# Substitutions in a minibinder against an SCP2 domain-containing protein

The target is an SCP2 domain-containing protein from Chloroflexota.

Target sequence: MVTVTERAAQLLKEIQEGQEESAGKVVRLVSRGDRFEFAFDERREDDQVIQSGDTDVLLVGTDVSELLGDATIDSQDTPTGPRFTLSTQGESPA

Starting binder sequence: SEIERLVERNLPRIREEAMAIARELGSEEAIERAEEMLESLRRQVKRKVRRKEREMGPGSPGLRAAVMEIIERDARHLYALPGGVQPANSQ

All structures and binding changes are computed predictions, not measurements.

## Trial 1: p.His77Asp/p.Ala88Gly

In silico, the p.His77Asp/p.Ala88Gly variant's affinity declines relative to the baseline, here the starting design. Binder His77, in helix 3, originally packs against target Ile15, while loop residue Ala88 pairs backbones with target Leu86 and touches Ser87. The variant has no reliable pose. A carboxylate beside a hydrophobic side chain and a more flexible tail are both plausible costs.

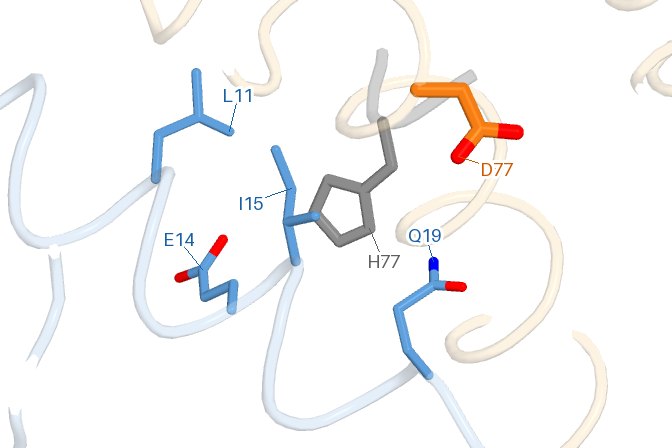
p.His77Asp overlaid on the earlier pose near target Ile15, with the old side chain gray, the new one orange and target residues blue. Throughout, dashed lines are the polar contacts of just the one model drawn; only those that persist from model to model count as bonds in the text.

## Trial 2: p.Leu25Gln/p.Arg33Phe

Following p.Leu25Gln/p.Arg33Phe, the complex shows impaired predicted binding. In the baseline, binder Leu25 (helix 1) rests against target Arg35, and binder Arg33 (helix 2) forms a salt bridge with target Glu37 despite the nearby like charge of Arg32. Phenylalanine cannot keep that bridge, which may contribute, but the variant's placement is too uncertain to tell.

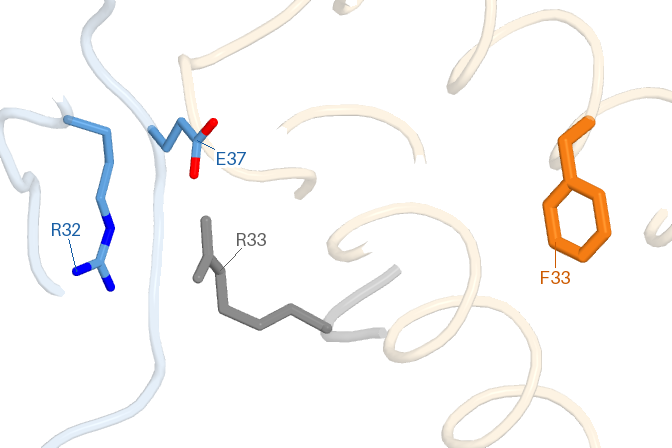
p.Arg33Phe overlaid on the earlier pose beside target Arg32 and Glu37.

## Trial 3: p.Gly83Glu/p.Ala88Leu

The p.Gly83Glu/p.Ala88Leu variant's modelled grip on the target is looser than before. Binder Gly83, at the end of helix 3, makes a backbone hydrogen bond to target Arg35 in the baseline, and binder Ala88 pairs with target Leu86. Larger side chains may crowd these close backbone approaches, although no dependable pose emerges to show this.

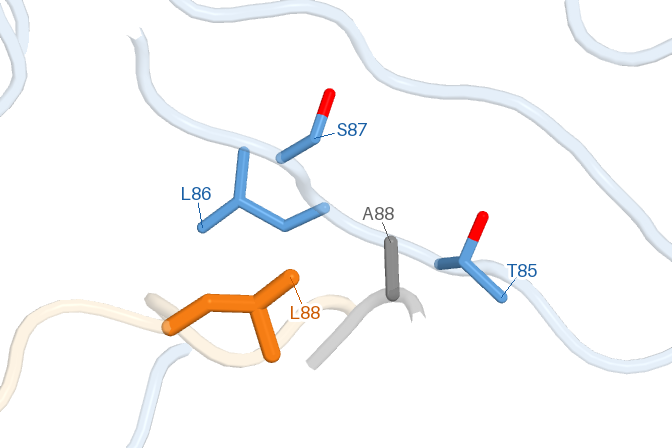
p.Ala88Leu overlaid on the earlier pose near target Thr85, Leu86 and Ser87.

## Trial 4: p.Ala30Asn/p.Arg76Leu

Computed affinity falls below the baseline with p.Ala30Asn/p.Arg76Leu. Binder Ala30 (helix 2) only grazes target Glu37, whereas binder Arg76 (helix 3) lies against target Pro82. Leucine is shorter than arginine and may not reach the proline, but the variant's docking is unresolved and either substitution could be responsible.

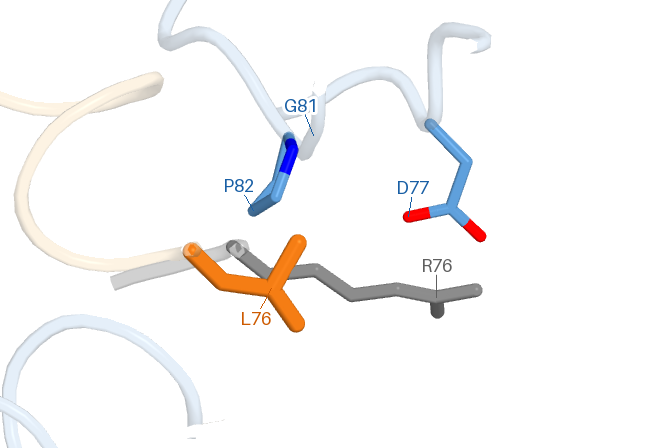
p.Arg76Leu overlaid on the earlier pose near target Asp77, Gly81 and Pro82.

## Trial 5: p.Leu81Met/p.Val85Ser

Following p.Leu81Met/p.Val85Ser, the complex shows improved predicted binding. In helix 3, binder Met81 retains leucine's packing on target Ile15 and Phe38, though not Phe40. In the binder's strand, Ser85 keeps the backbone pairing with target Phe36 but trades valine's contacts with Phe38, Thr85 and Leu86 for one with Arg35.

The pose shifts. Binder Glu17 reaches target Thr80, and binder Arg47 and Arg51 form salt bridges with target Glu21 and Glu20, respectively. Binder Gln86 loses its backbone pairing with target Phe84 and Leu86, and binder Leu25 stops packing on Arg35. The gain may reflect this reseating more than either side chain. Both substitutions enter the baseline.

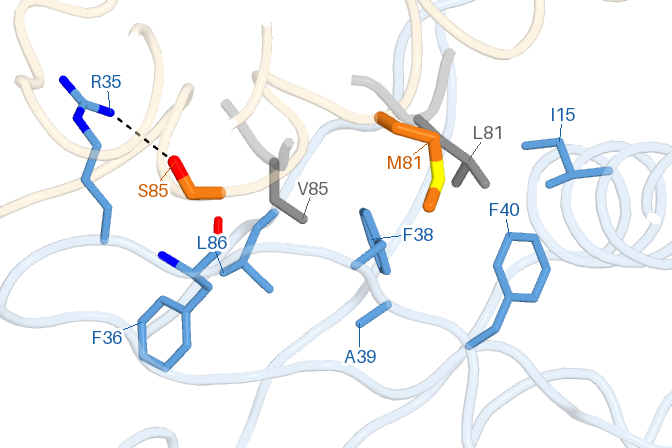
p.Leu81Met and p.Val85Ser with target Ile15, Arg35, Phe36 and Phe38.

## Trial 6: p.Glu29Ala/p.Gln86Trp

The p.Glu29Ala/p.Gln86Trp variant's predicted grip is much looser than before. Binder Glu29 (helix 2) and Gln86 (strand) make only glancing contact with target Arg32 and Arg35, respectively, and the variant lacks a credible pose. Such light contacts do not explain so large a loss, though removing a negative charge near target arginines may contribute.

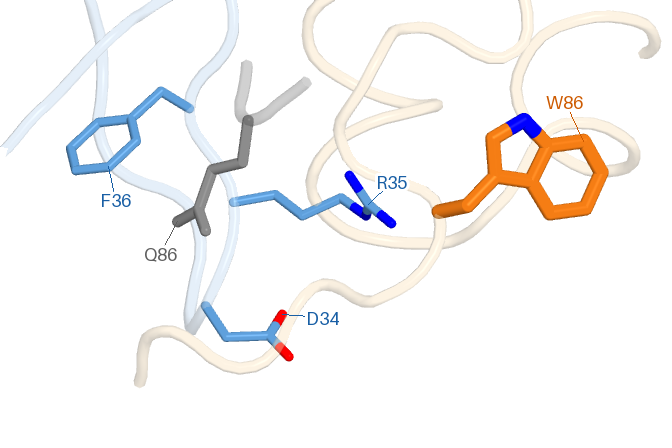
p.Gln86Trp overlaid on the earlier pose near target Asp34, Arg35 and Phe36.

## Trial 7: p.Ser27Tyr/p.Ala80Ile

In silico, the p.Ser27Tyr/p.Ala80Ile variant's affinity drops sharply relative to the baseline. Binder Ser27, in the loop after helix 1, brushes target Arg35, and binder Ala80 (helix 3) sits against target Phe84. The variant cannot be placed with confidence. Both substitutions add bulk, and where a methyl group already meets the target's ring, isoleucine may not fit.

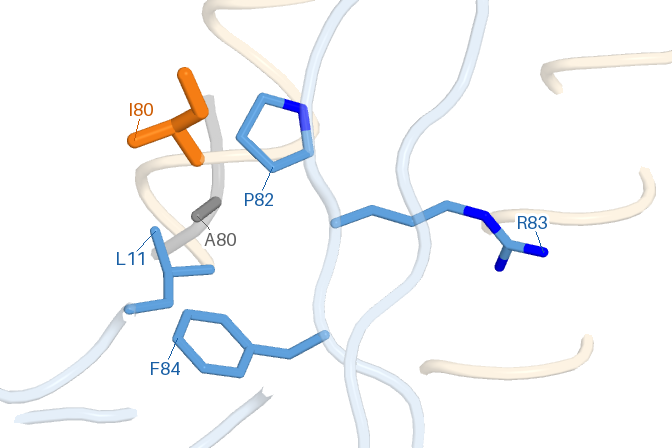
p.Ala80Ile near target Leu11, Pro82, Arg83 and Phe84.

## Trial 8: p.Leu25Gln/p.Ser85Phe

Following p.Leu25Gln/p.Ser85Phe, the complex shows severely impaired predicted binding. In the baseline, the backbone of binder Leu25 hydrogen-bonds to target Arg35, and binder Ser85 touches the same arginine while pairing with Phe36. No trustworthy pose results. A phenyl ring may disturb the strand pairing, but p.Leu25Gln also accompanies the loss in trial 2 and is equally suspect.

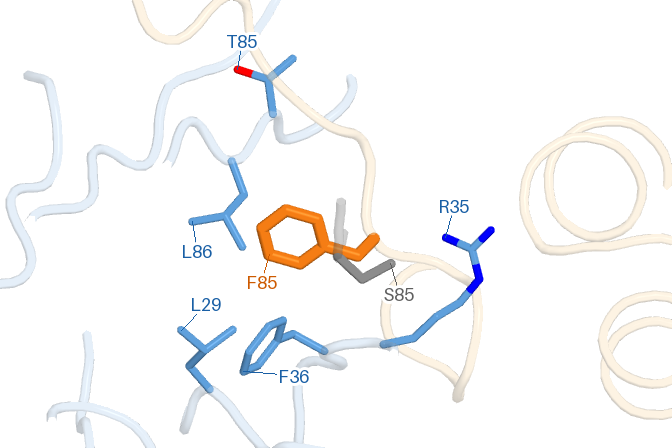
p.Ser85Phe overlaid on the earlier pose near target Leu29, Arg35, Phe36 and Leu86.

## Trial 9: p.Arg51Asn/p.Arg76Met

With p.Arg51Asn/p.Arg76Met, the modelled grip is far looser than the baseline's. Binder Arg51 (helix 2) normally forms a salt bridge with target Glu20, which short, neutral asparagine cannot reproduce. Binder Arg76 now only skims the target's Thr80–Pro82 segment. The variant's pose is uncertain, but removing positive charge opposite an acidic loop is a plausible cause.

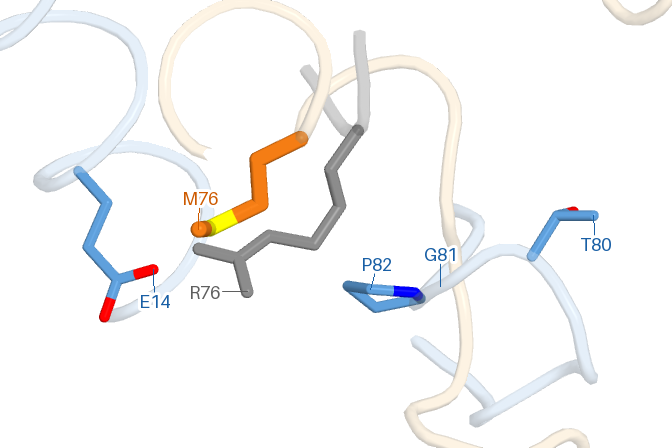
p.Arg76Met overlaid on the earlier pose near target Glu14, Thr80, Gly81 and Pro82.

## Trial 10: p.Arg76Val/p.Ala88Leu

Computed affinity declines steeply with p.Arg76Val/p.Ala88Leu, and no reliable pose is found. Binder Arg76 is peripheral and binder Ala88 has no persistent target contact in this baseline, so the contacts leave the loss unexplained. Leucine, methionine and valine at position 76 all accompany losses, suggesting a preference for arginine, although each comes with another substitution.

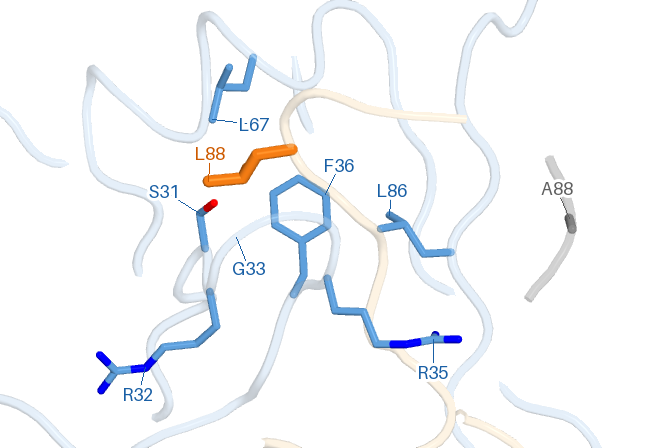
p.Ala88Leu overlaid on the earlier pose near target Ser31, Arg35, Phe36 and Leu86.

## Trial 11: p.Ser27Asp/p.Gln44Asn

Following p.Ser27Asp/p.Gln44Asn, the complex is predicted to bind better. Binder Asp27 turns serine's marginal contact with target Arg35 into a salt bridge. In helix 2, where Gln44 simply rests on target Gln19, the shorter Asn44 hydrogen-bonds to it and packs against Glu21.

Binder Leu25 also regains its packing on Arg35, and binder Met81 and Gly84 pair backbones with target Phe38 and Phe36, respectively. Better polar matching probably steadies the binder along this target strand, though the contributions cannot be separated. Both substitutions are carried forward.

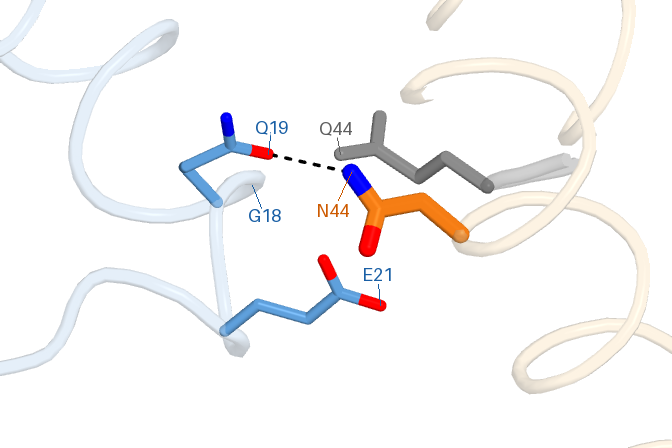
p.Gln44Asn with target Gly18, Gln19 and Glu21.

## Trial 12: p.Gly84Ala/p.Gln86Trp

The p.Gly84Ala/p.Gln86Trp variant's predicted grip is much looser than before. In the loop preceding the binder's strand, Ala84 switches backbone partner from target Phe36 to Phe38 and packs on Phe38 and Phe84. Binder Gln86 gives up hydrogen bonds to target Ser31, Gly33 and Asp34, and its replacement, Trp86, pairs with Phe36 and lies on target Leu29, Phe36, Phe38, Phe84, Thr85 and Leu86.

The pose shifts, costing binder Met81 its backbone pairing and binder Leu25 and Arg33 their packing on target Arg35 and Glu37. The added hydrophobic contact is evidently not enough, perhaps because alanine strains a turn suited to glycine.

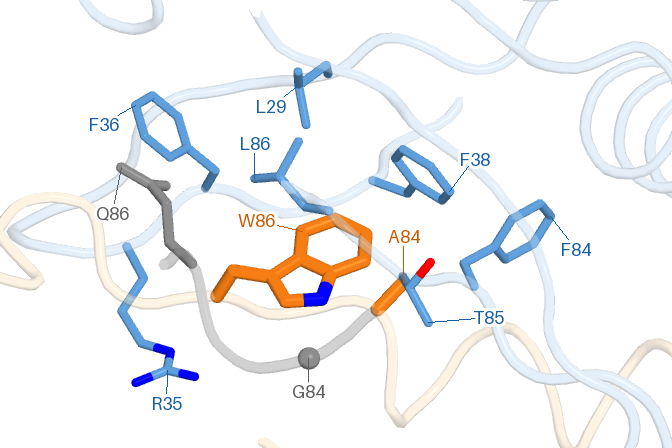
p.Gly84Ala and p.Gln86Trp with target Leu29, Phe36, Phe38, Phe84 and Leu86.

## Trial 13: p.Met81Leu/p.Gly84Ala

In silico, the p.Met81Leu/p.Gly84Ala variant's affinity declines relative to the baseline. Binder Leu81 keeps target Ile15 and Phe38 but loses methionine's contacts with Ala39 and Phe40. Binder Ala84 retains the pairing with target Phe36 and adds packing on it, while binder Gln86 loses target Ser31 and Leu68. Alanine at position 84 again accompanies a loss, although leucine's shorter reach could also account for this one.

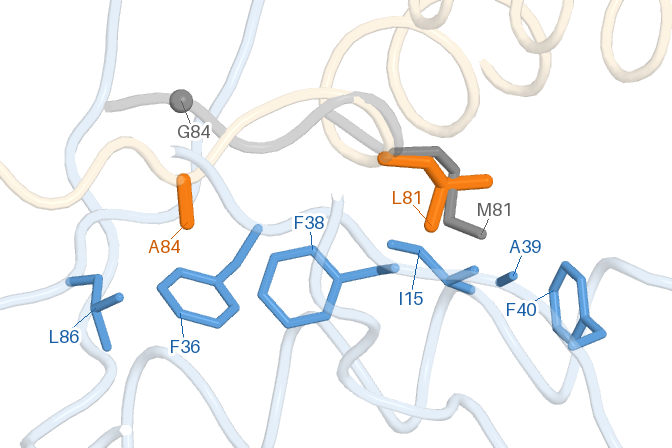
p.Met81Leu and p.Gly84Ala with target Ile15, Phe36, Phe38, Ala39 and Phe40.

## Trial 14: p.Pro82Val/p.Gln86Trp

Following p.Pro82Val/p.Gln86Trp, the complex shows greatly improved predicted binding. Binder Pro82 (helix 3) only grazes target Phe36 and Glu37, and Val82 has no lasting target contact. Binder Trp86 exchanges glutamine's largely polar network for packing on target Leu29, Phe38, Phe84, Thr85 and Leu86, with backbone pairing to Phe36. Its broad ring suits this mostly hydrophobic patch.

As the pose shifts, binder Glu17 hydrogen-bonds to target Thr80 and binder Arg33 to the backbone of Phe38, while binder Leu25 loses its packing and Met81 its backbone pairing. Tryptophan makes similar contacts in trial 12, so its benefit appears to depend on context: keeping Gly84, removing proline's backbone constraint, or both. This variant becomes the baseline.

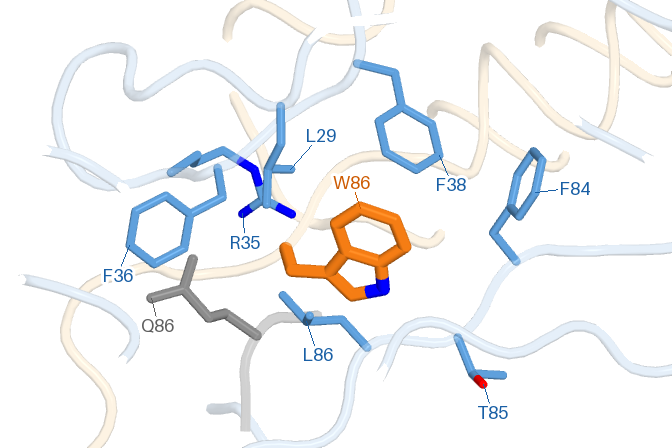
p.Gln86Trp with target Leu29, Phe36, Phe38, Phe84 and Leu86.

## Trial 15: p.Arg47Lys/p.Trp86Ser

The p.Arg47Lys/p.Trp86Ser variant's modelled grip is far looser than before. In helix 2, binder Lys47 preserves the salt bridge with target Glu21 but not the packing on Glu20. Binder Ser86 loses all of tryptophan's packing and pairs backbones with target Phe84 and Leu86 instead of Phe36. Binder Gly84 also loses its pairing with target Phe38. Removing the ring from the hydrophobic patch is the likelier cause.

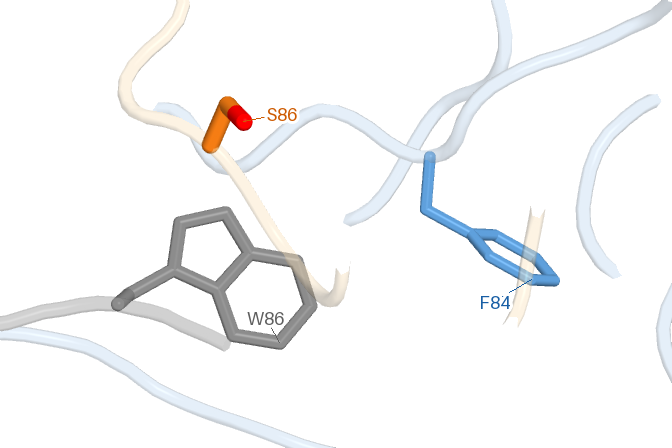
p.Trp86Ser near target Phe84, with the earlier binder overlaid on the new pose.

## Trial 16: p.Arg51Phe/p.Ser85Asp

Computed affinity falls below the baseline with p.Arg51Phe/p.Ser85Asp. Binder Phe51 forfeits the salt bridge with target Glu20 and finds no stable replacement. Binder Asp85 swaps serine's hydrogen bonds to target Arg35 for salt bridges with Arg32 and Arg35, but sits close to the like-charged Glu37. That repulsion, the lost bridge or both may outweigh the new ion pairs.

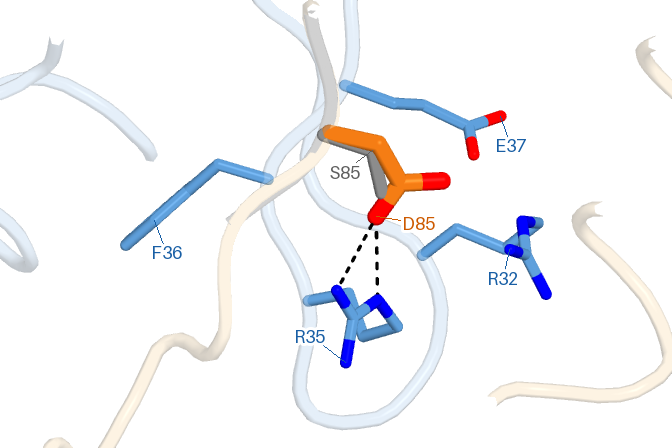
p.Ser85Asp with target Arg32, Arg35, Phe36 and Glu37.

## Trial 17: p.Arg47Lys/p.Ala88Ile

Following p.Arg47Lys/p.Ala88Ile, predicted binding is essentially unchanged, and the baseline stands. Binder Lys47 makes only faint contact with target Glu20 and Glu21, losing arginine's salt bridge. Binder Ile88 keeps alanine's pairing with target Asp34 and packing on Asp34 and Phe36, and adds Arg35. The effects may be small or may cancel. Lysine's tolerance here supports attributing the loss in trial 15 mainly to p.Trp86Ser.

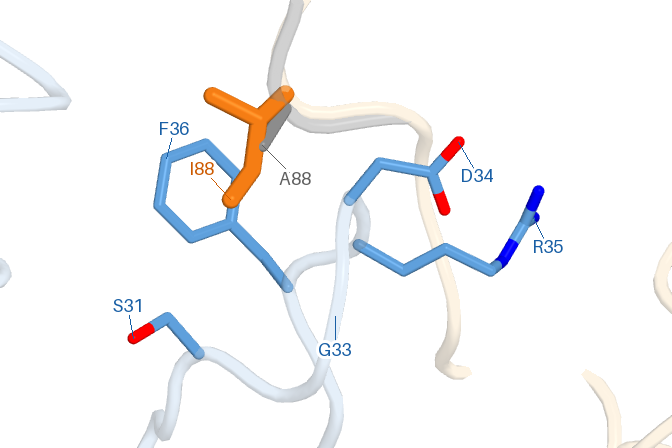
p.Ala88Ile with target Ser31, Asp34, Arg35 and Phe36.

## Trial 18: p.Met81Leu/p.Ser85Leu

The p.Met81Leu/p.Ser85Leu variant's predicted grip is much looser than the baseline's. Binder Leu81 matches methionine's packing on target Ile15, Phe38 and Phe40. Binder Leu85 abandons the hydrogen bonds to target Arg35, pairs with Phe36 and occupies the patch formed by target Leu29, Phe36, Phe38, Ile73, Phe84 and Leu86.

Binder Trp86 loses target Leu29, and the hydrogen bonds from binder Gly84 to Phe38 and Glu17 to Thr80 disappear. Leu85 appears to compete with tryptophan for the same site, although a cost from p.Met81Leu is not excluded.

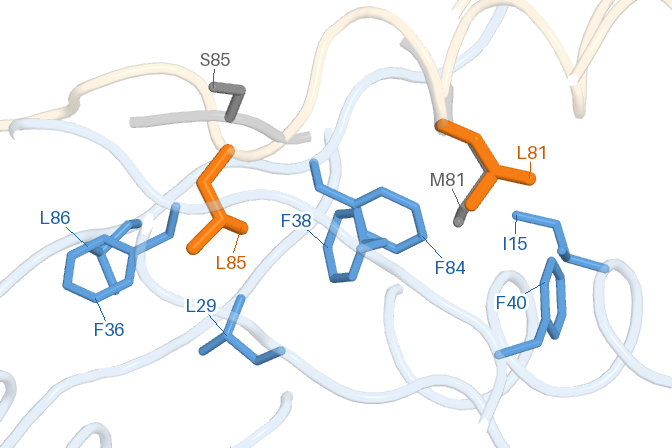
p.Met81Leu and p.Ser85Leu with target Ile15, Leu29, Phe36, Phe38 and Phe84.

## Final design and target preferences

The best design is the trial 14 variant, p.Ser27Asp/p.Gln44Asn/p.Leu81Met/p.Pro82Val/p.Val85Ser/p.Gln86Trp. Its interface is modelled with confidence, and it is predicted to bind far better than the starting design.

Final binder sequence: SEIERLVERNLPRIREEAMAIARELGDEEAIERAEEMLESLRRNVKRKVRRKEREMGPGSPGLRAAVMEIIERDARHLYAMVGGSWPANSQ

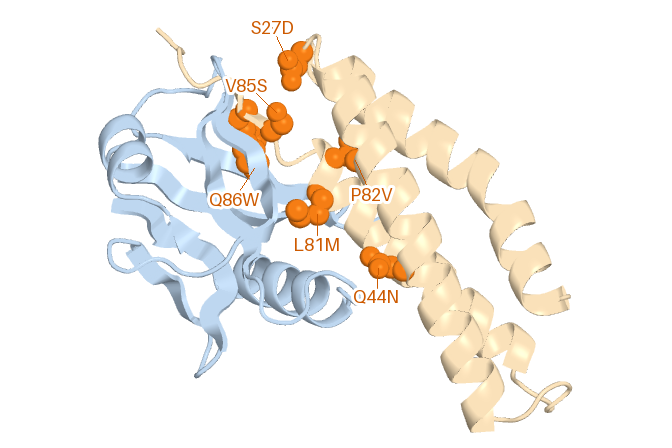
The final complex, with the target pale blue, the binder pale orange and side chains that differ from the start as orange spheres.

Because substitutions come in pairs, preferences at single positions are inferences. The predictions favor a hydrophobic core with a large aromatic residue, binder Trp86, on target Leu29, Phe38, Phe84 and Leu86. Beside it, flexible Met81 covers target Ile15, Phe38 and Phe40, small Ala80 meets Phe84, and His77 rests on Ile15. Binder Gly84, Trp86 and Ala88 pair backbones with target Phe38, Phe36 and Asp34. This arrangement appears best served by glycine at 84, valine in place of proline at 82, and a small, neutral hydrogen-bonding residue at 85.

Around the core, the predictions favor complementary charge. Binder Asp27 and Glu29 face the target's Arg32/Arg35 cluster, binder Glu17 meets target Arg83, and binder Arg33 meets target Glu37. Binder Arg43, Arg47 and Arg51 engage target Glu20 and Glu21, with polar Asn44 alongside. Lysine at 47 and isoleucine at 88 are tolerated together.

The predictions disfavor shrinking binder Trp86, adding bulk at 80 or 84, and placing a large hydrophobic or acidic residue at 85. Variants that remove binder Arg33, Arg51 or Arg76 also fare worse.